Side chain changes in a minibinder against ribosomal protein uL22

A phenylalanine on a strand of bacterial uL22, a protein of the large ribosomal subunit, is the landmark of this binding site. Nearby lie a helix and loops rich in lysine and arginine. The binder is a helical protein of 84 residues that meets the site with its first and third helices. All structures and binding effects described here come from computation rather than measurement, and may be mistaken.

Target sequence: MEVAAKLFGARLSAQKARLVADQVRGKRVEEALDILTFSPKKASSIIKKVLESAIANAEHNEGLDVDELKVATICVDEGPTMKRIKPRAKGRADRIFKRTCHITVKVAEE

Starting binder sequence: PSSEEYYDAIEELYREGFRTGDPEEARQLGLEIVDRALEGGIADYQIETAAEMMAFFISESLGSEEEAERLLRQAKEMIEEANQ

Backbone model:
Amino acid sequence: MEVAAKLFGARLSAQKARLVADQVRGKRVEEALDILTFSPKKASSIIKKVLESAIANAEHNEGLDVDELKVATICVDEGPTMKRIKPRAKGRADRIFKRTCHITVKVAEE
Amino acid sequence: PSSEEYYDAIEELYREGFRTGDPEEARQLGLEIVDRALEGGIADYQIETAAEMMAFFISESLGSEEEAERLLRQAKEMIEEANQ
Repeated sequence: MEVAAKLFGARLSAQKARLVADQVRGKRVEEALDILTFSPKKASSIIKKVLESAIANAEHNEGLDVDELKVATICVDEGPTMKRIKPRAKGRADRIFKRTCHITVKVAEE
Repeated sequence: PSSEEYYDAIEELYREGFRTGDPEEARQLGLEIVDRALEGGIADYQIETAAEMMAFFISESLGSEEEAERLLRQAKEMIEEANQ
């Protein structure tokens, strides 16, 4: 049984998120949380929050034992890339490329 | 109760919102996203991030900072009311 949490629109490129996702995929949640906690990358703090939400869902909604959980699935999908060319009269408005991604974390008992 | 149904609904609302050219319609869709997320028990940071993505689209792609600010203010009020 897999229990999910999903974050839409994380301000992070999918490539950067996938690098961190690869480090925690398949790990026990305790080990995954350690990796994410001590990594200085922006993606690590974002993915940590999503993993914590998945753990909370597993414990509170499905009654699963947190000590038995592992990161069964972690998927990163590209979200919209937003760009805007602000009018020349507007302050620091330049061409802005804002990559986003959608992060799905599923946990399951081992 | 599973939250996956609410994540699917939220994704569909985003797709609709990113196709509109009207800032007020995009704001209304953003509020619907927040409402569906609160109904589904989705965590506040997930709801806030979703609202911020739509507000960013409104301000940067549709050019309406006013509607983007309205969305963020209304979303914050909705979340606060849900948490009492």

Each mutant is made from, and compared with, the working design, meaning the best one so far. Changes are always in the binder.

1. Q: Binder Tyr45, on the third helix, rests against target Leu7, Lys49 and Ser53, and hydrogen bonds to Ser53 and the backbone of Lys49 and Val50. What does Y45I do? A: It is predicted to be very harmful, and the model finds no reliable bound arrangement. Short, branched isoleucine probably cannot fill the ring's space, and its side chain makes no hydrogen bonds.

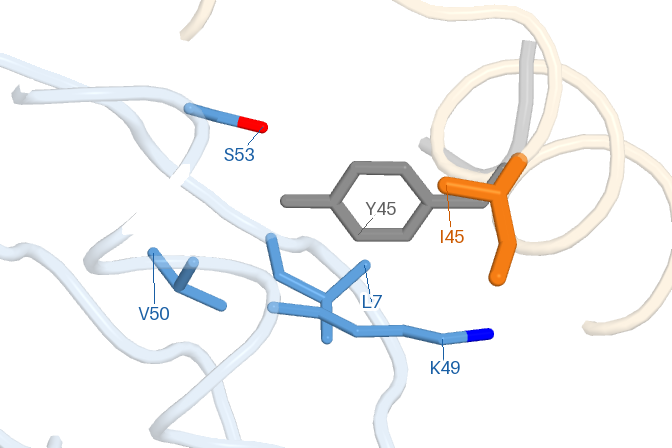
Y45I is laid onto the earlier pose near target Leu7, Lys49, Val50 and Ser53, with the old side chain gray, the new one orange and target residues blue. Throughout, dashed lines are the polar contacts of just the one model drawn; some don't hold up in repeat predictions, and the text doesn't count them.

2. Q: Binder Tyr7, on the first helix, lies along target Ala5, Lys6 and Phe8 and hydrogen bonds to the Lys6 backbone. How does Y7E fare? A: By the model, this mutant is far less likely to bind, and its placement is uncertain. Glutamate might seem a match for lysine, but it likely loses both the ring's broad contact and the backbone bond.

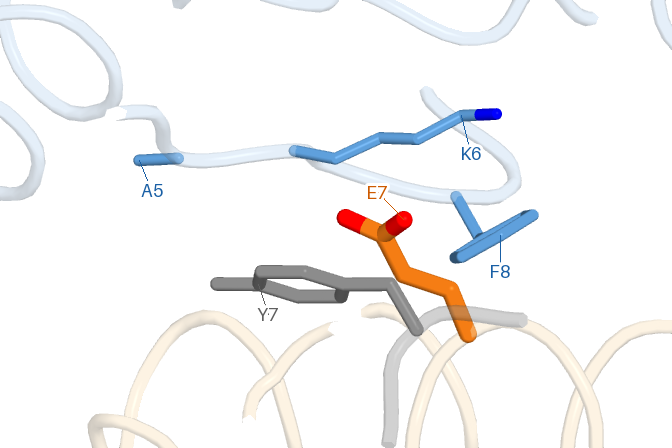
Y7E is shown with target Ala5, Lys6 and Phe8.

3. Q: What follows from M53A, where the third helix's methionine touches target Gly9, Met82 and His102? A: The change is predicted to be helpful and enters the working design. Ala53 touches only Gly9. Binder Tyr14 now reaches target His102 and binder Gln46 meets target Leu7, though binder Tyr7 loses its backbone bond. A small side chain opposite glycine may let the helix sit more comfortably against the strand.

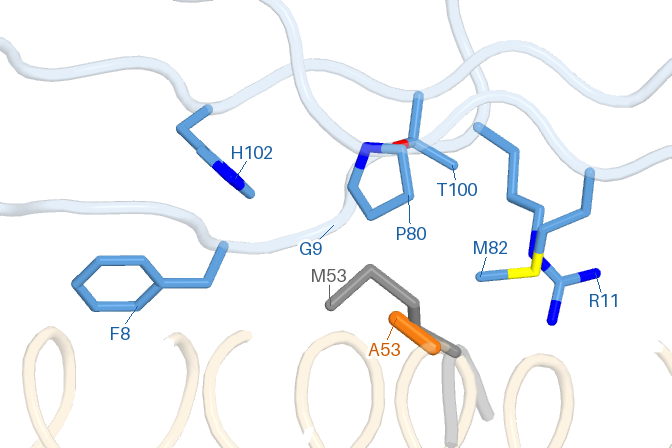
M53A appears among target Phe8, Gly9, Met82 and His102.

4. Q: Binder Tyr14 touches target Phe8 and His102, and Tyr45 bonds to the target helix. Binder Thr49 meets target Leu7, while Ala50 grazes target Phe8. What about Y14M+Y45F+T49I+A50L? A: The set is predicted to be very harmful, with no dependable complex. Lost tyrosine contacts or crowding near the strand could be responsible, but the four changes cannot be separated here.

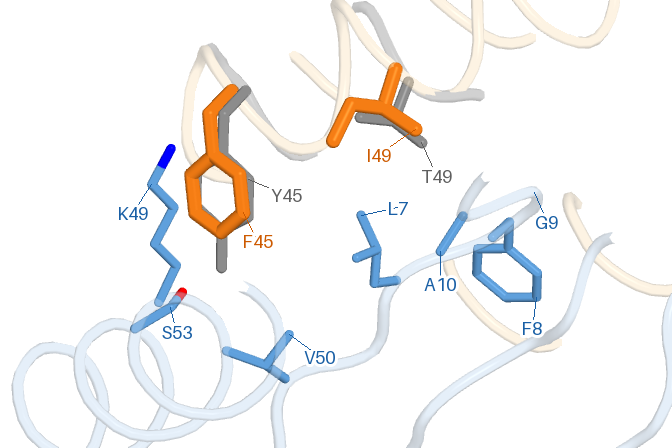
Y45F and T49I are shown near target Leu7, Phe8, Lys49 and Ser53.

5. Q: Binder Phe56, on the third helix, sits against target Met82 and Lys98. What is the effect of F56M? A: The model rates this mutant far more likely to bind, so it becomes the working design. Met56 keeps both contacts and adds target Arg11, while binder Glu60 gains packing and a salt bridge with target Lys98. Flexible methionine probably fits among these long side chains better than a rigid ring does.

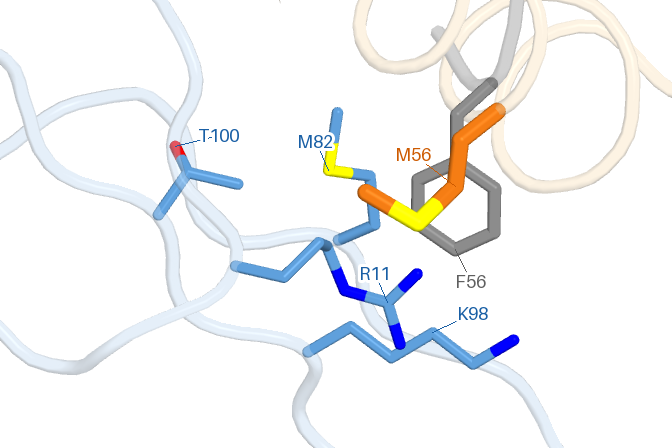
F56M is drawn with target Arg11, Met82, Lys98 and Thr100.

6. Q: Binder Tyr45 touches target Leu7 and Lys49 and still hydrogen bonds to the target helix. What if Y45F removes just its hydroxyl? A: Binding becomes far less likely, by the model. Phe45 lies against target Leu7, Lys49, Val50 and Ser53 without those bonds. Binder Tyr7 and Gln46 gain hydrogen bonds, but binder Phe18 leaves target Pro80 and Met82, and binder Glu60 loses its packing against target Lys98. In this design, the hydroxyl may help align the wider interface.

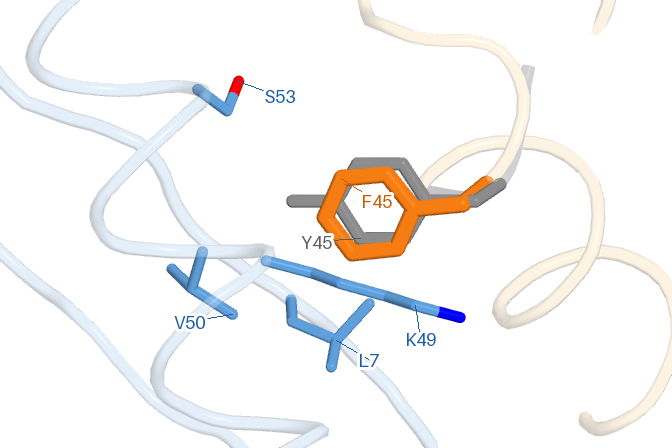
Y45F is shown beside target Leu7, Lys49, Val50 and Ser53.

7. Q: How does Y45N do, placing a polar amide where that same tyrosine meets target Leu7 and the target helix? A: It is predicted to be very harmful, and no convincing pose emerges. Asparagine can hydrogen bond, but is probably too short to reach the same partners or replace the ring's surface.

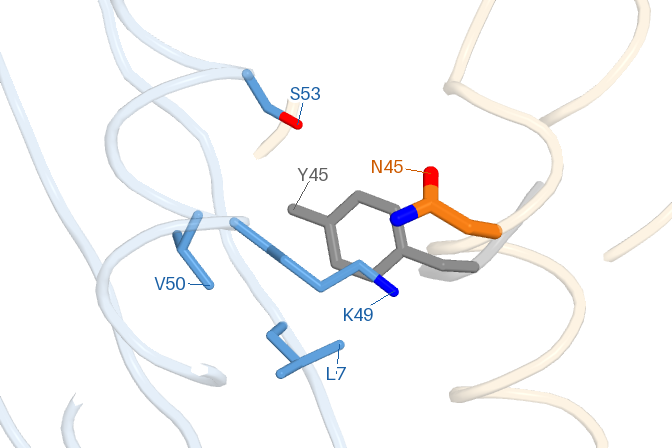
Y45N is overlaid on the earlier pose with target Leu7, Lys49, Val50 and Ser53.

8. Q: Binder Tyr45 bonds to the target helix, and binder Phe57, farther along the third helix, touches target Met82. What comes of Y45F+F57R? A: The pair is predicted to be helpful, and both changes are carried forward. Phe45 contacts target Leu7 and Lys49, Arg57 keeps the Met82 contact, and binder Gln46 bonds to target Ser53. Only F57R distinguishes this from mutant 6, so arginine appears to offset the missing hydroxyl. Binder Phe18 retains its contacts this time, but those of Arg57 do not explain why.

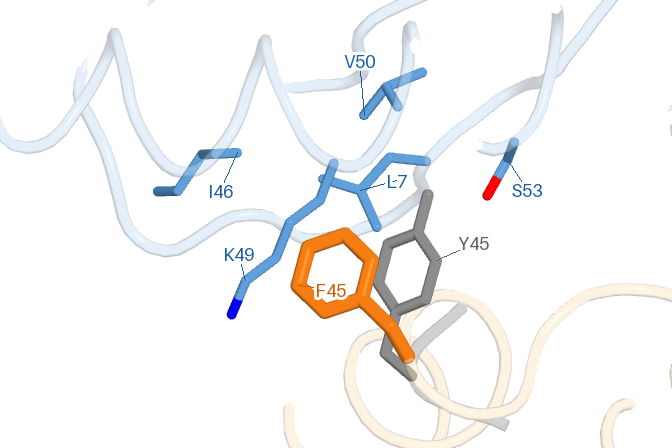
Y45F appears with target Leu7, Ile46, Lys49, Val50 and Ser53.

9. Q: Binder Gln46 touches target Leu7 and hydrogen bonds to target Ser53 and the Lys6 backbone. What does Y in its place, Q46Y, do? A: By the model, binding is far less likely, and the binder cannot be placed reliably. Glutamine's slim amide links the target's strand and helix, in a space where tyrosine is probably too bulky.

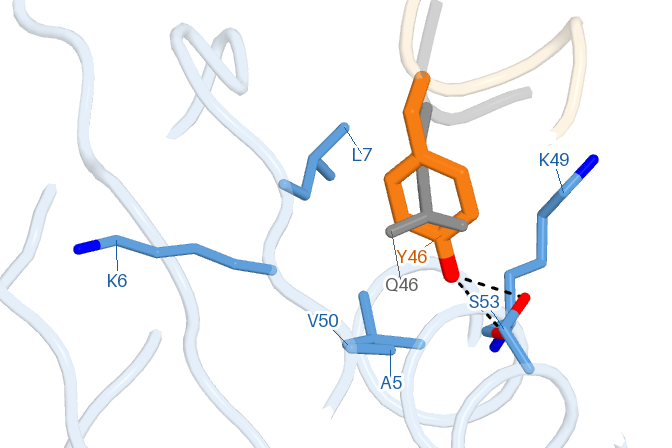
Q46Y is shown among target Lys6, Leu7 and Ser53.

10. Q: Binder Glu60 packs and forms salt bridges with target Arg84 and Lys98, and its backbone bonds to that of target Ile85. Binder Ser3 (first helix), Leu38 (second helix) and Ser64 (a loop) make no lasting target contact. How does S3L+L38I+E60Y+S64D fare? A: This mutant is more likely to bind, by the model, and becomes the working design. Tyr60 gives up the salt bridges but keeps the Ile85 bond and Lys98 packing. Leu3 reaches target Asn57, binder Ser61 bonds to the target Lys83 backbone, and binder Arg57 loses its packing with target Met82. Ile38 and Asp64 have no steady target partner. New contacts at both ends of the interface may outweigh the losses, though no single change can take the credit.

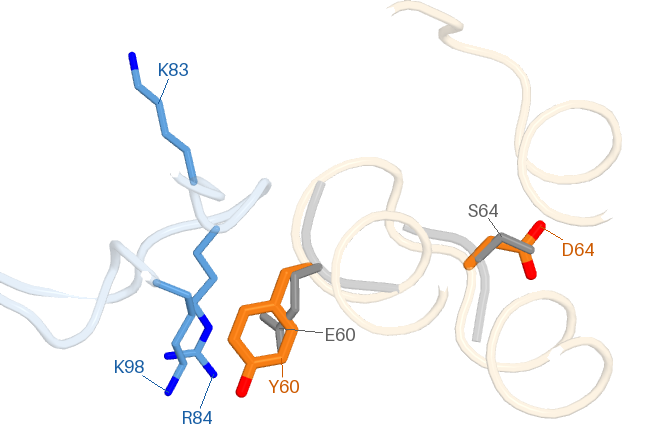
E60Y and S64D are drawn with target Lys83, Arg84 and Lys98.

11. Q: Binder Phe18, on the first helix, covers target Pro80 and Met82, while binder Tyr60 engages target Ile85 and Lys98. What happens with F18M+Y60E? A: Together they are predicted to be very harmful. Glu60 regains its salt bridges but lacks the Ile85 bond, Met18 has no steady contact, and binder Tyr14 loses target Pro80. Charge pairing apparently fails to repay these losses, though either change could be at fault.

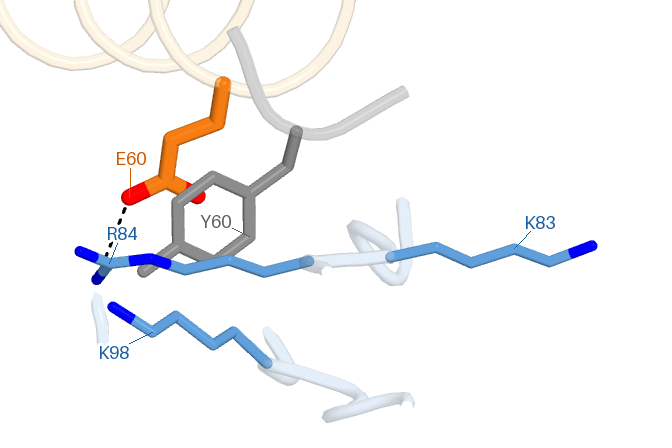
Y60E is shown near target Lys83, Arg84 and Lys98.

12. Q: What about Y60D alone, replacing the tyrosine that lies against target Lys98 and shares a backbone bond with target Ile85? A: The model finds the mutant far less likely to bind. Asp60 bonds to the target Lys83 backbone instead. Binder Thr49 gains target Gly9, but binder Leu3 and Phe18 lose their contacts. The short, charged side chain may meet the loop differently and unsettle distant packing.

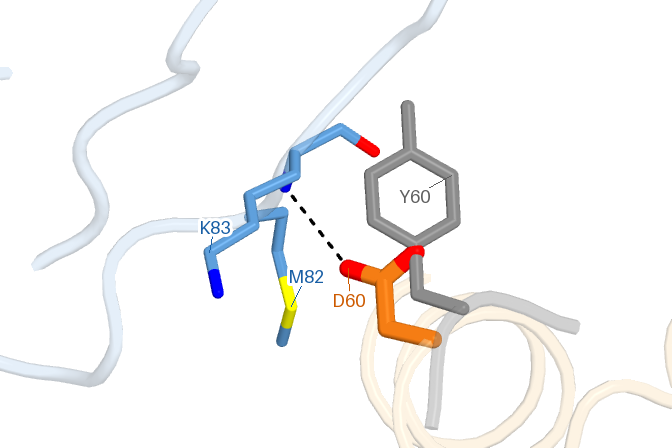
Y60D appears with target Met82 and Lys83, the old binder laid onto the new pose.

13. Q: Binder Ala50, within the third helix, only brushes target Phe8. What is the effect of A50G? A: It is predicted to be very harmful, leaving no trustworthy pose. So light a contact hardly explains this. More probably, glycine's flexibility destabilizes the helix that carries much of the interface.

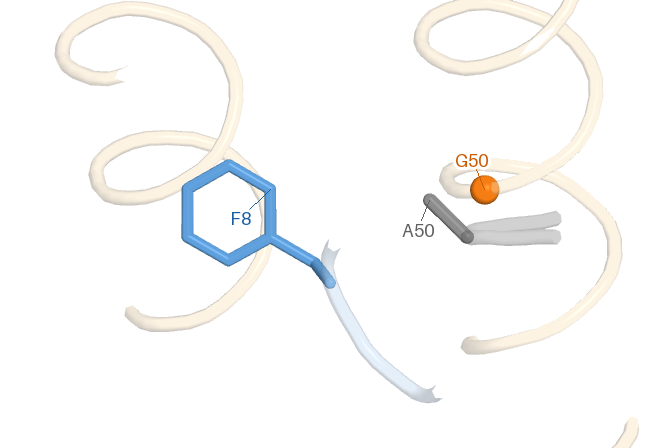
A50G is laid onto the earlier pose beside target Phe8.

14. Q: Binder Tyr7 touches target Ala5 and Lys6 and bonds to the Lys6 backbone, while binder Ser61 bonds to the target Lys83 backbone. How does Y7K+S61Q do? A: Binding is far less likely, by the model, with no well-defined complex. Losing the ring is a plausible cause given mutant 2, and lysine brings positive charge near target Lys6, but S61Q may also contribute.

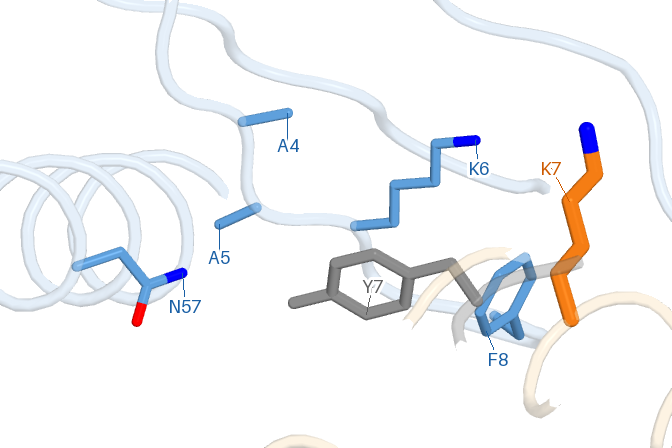
Y7K is shown with target Ala5, Lys6, Phe8 and Asn57.

15. Q: Binder Ala53 sits against target Gly9. What if A53M restores the starting methionine? A: The reversal is predicted to be very harmful. The binder shifts, and Met53 finds no steady partner. Binder Met56 loses target Arg11, and binder Tyr60 and Ser61 lose their bonds to the target loop. As in mutant 3, the likely lesson is that bulk here prevents close seating.

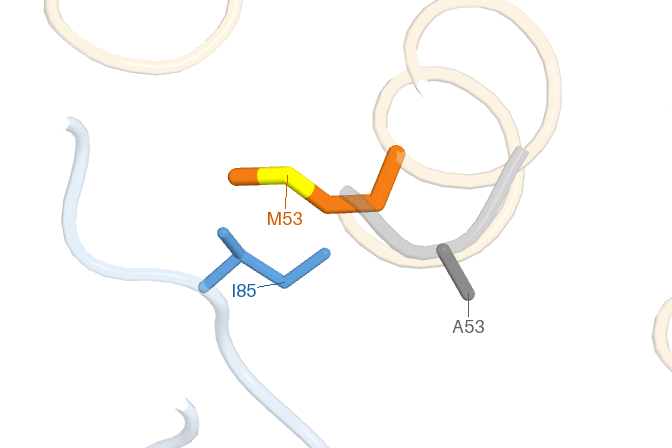
A53M is drawn with target Ile85, the old binder overlaid on the new pose.

16. Q: Binder Glu52, on the third helix, forms a salt bridge with target Arg11. What does E52P do? A: By the model, it makes binding far less likely, and no reliable arrangement is found. Proline removes the charge and cannot donate a helical backbone hydrogen bond, so it probably distorts the helix as well.

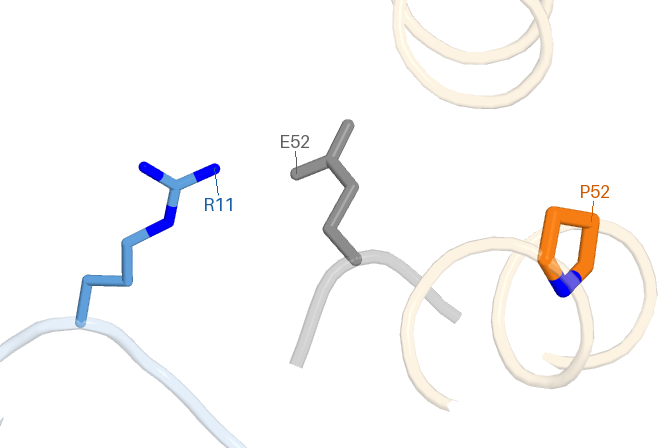
E52P is laid onto the earlier pose next to target Arg11.

17. Q: Binder Ala43, in the loop before the third helix, lightly touches target Ser53. What does A43P do? A: It is predicted to be harmless, leaving binding about the same, and the working design keeps alanine. Pro43 makes the same faint contact. A loop probably accommodates proline more easily than the middle of a helix does.

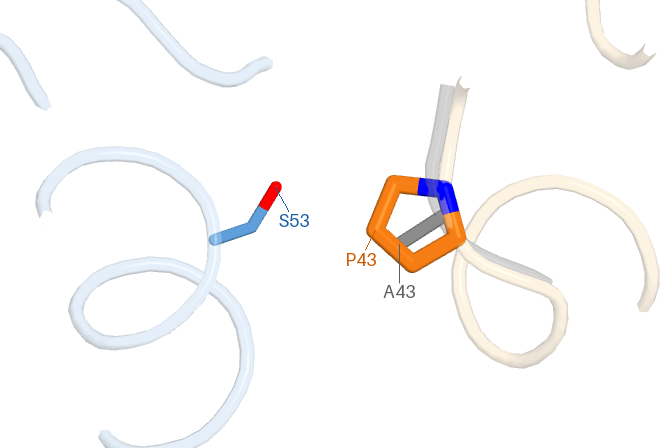
A43P is shown beside target Ser53.

18. Q: Binder Glu11 forms a salt bridge with target Lys6 and touches target Phe8, and binder Tyr14 spans target Phe8, Pro80 and His102. Binder Ala53 meets target Gly9, and binder Arg57 grazes target Met82. How does E11W+Y14L+A53K+R57K fare? A: The combination is predicted to be very harmful, with no credible pose. A long side chain at position 53 is suspect after mutant 15, but the lost salt bridge and altered packing around Phe8 could matter too.

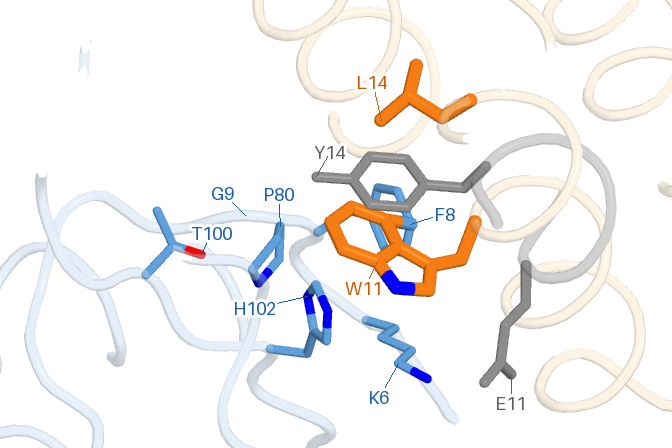
Y14L and E11W appear among target Lys6, Phe8, Pro80 and His102.

The best design overall is mutant 10, which carries S3L+L38I+Y45F+M53A+F56M+F57R+E60Y+S64D. By the model, it is far more likely to bind than the starting design, and its interface is predicted with confidence.

Final binder sequence: PSLEEYYDAIEELYREGFRTGDPEEARQLGLEIVDRAIEGGIADFQIETAAEAMAMRISYSLGDEEEAERLLRQAKEMIEEANQ

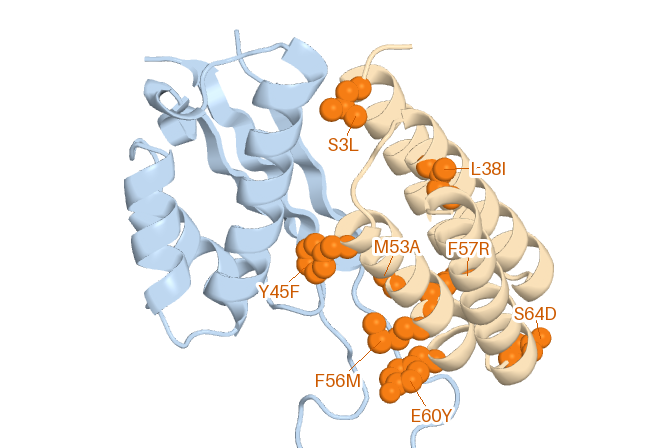
The whole final complex is shown with the target pale blue, the binder pale orange and side chains that differ from the start as orange spheres.

For this target, the predictions favor a first helix with aromatic side chains along the strand and neighboring loop. Binder Tyr7 lies on target Ala5 and Lys6 and bonds to the backbone there. Binder Ile10, Glu11 and Tyr14 surround target Phe8, and binder Phe18 covers target Pro80 and Met82, although none of these four is tested alone.

On the third helix, they favor an aromatic ring at 45 against target Leu7 and Lys49, with phenylalanine succeeding only alongside Arg57. They also favor a slim hydrogen bonding glutamine at 46, alanine at 50, a small residue at 53 opposite target Gly9, and flexible methionine at 56 among target Arg11, Met82 and Lys98. Binder Glu52 pairs with target Arg11, while binder Tyr60 and Ser61 hold the backbone of the target loop.

The predictions argue against removing the rings at 7 and 45, adding bulk at 46 or 53, and putting glycine or proline within the third helix. Despite the site's many positive charges, swapping the tyrosine at 7 or 60 for an acidic side chain is also expected to weaken binding.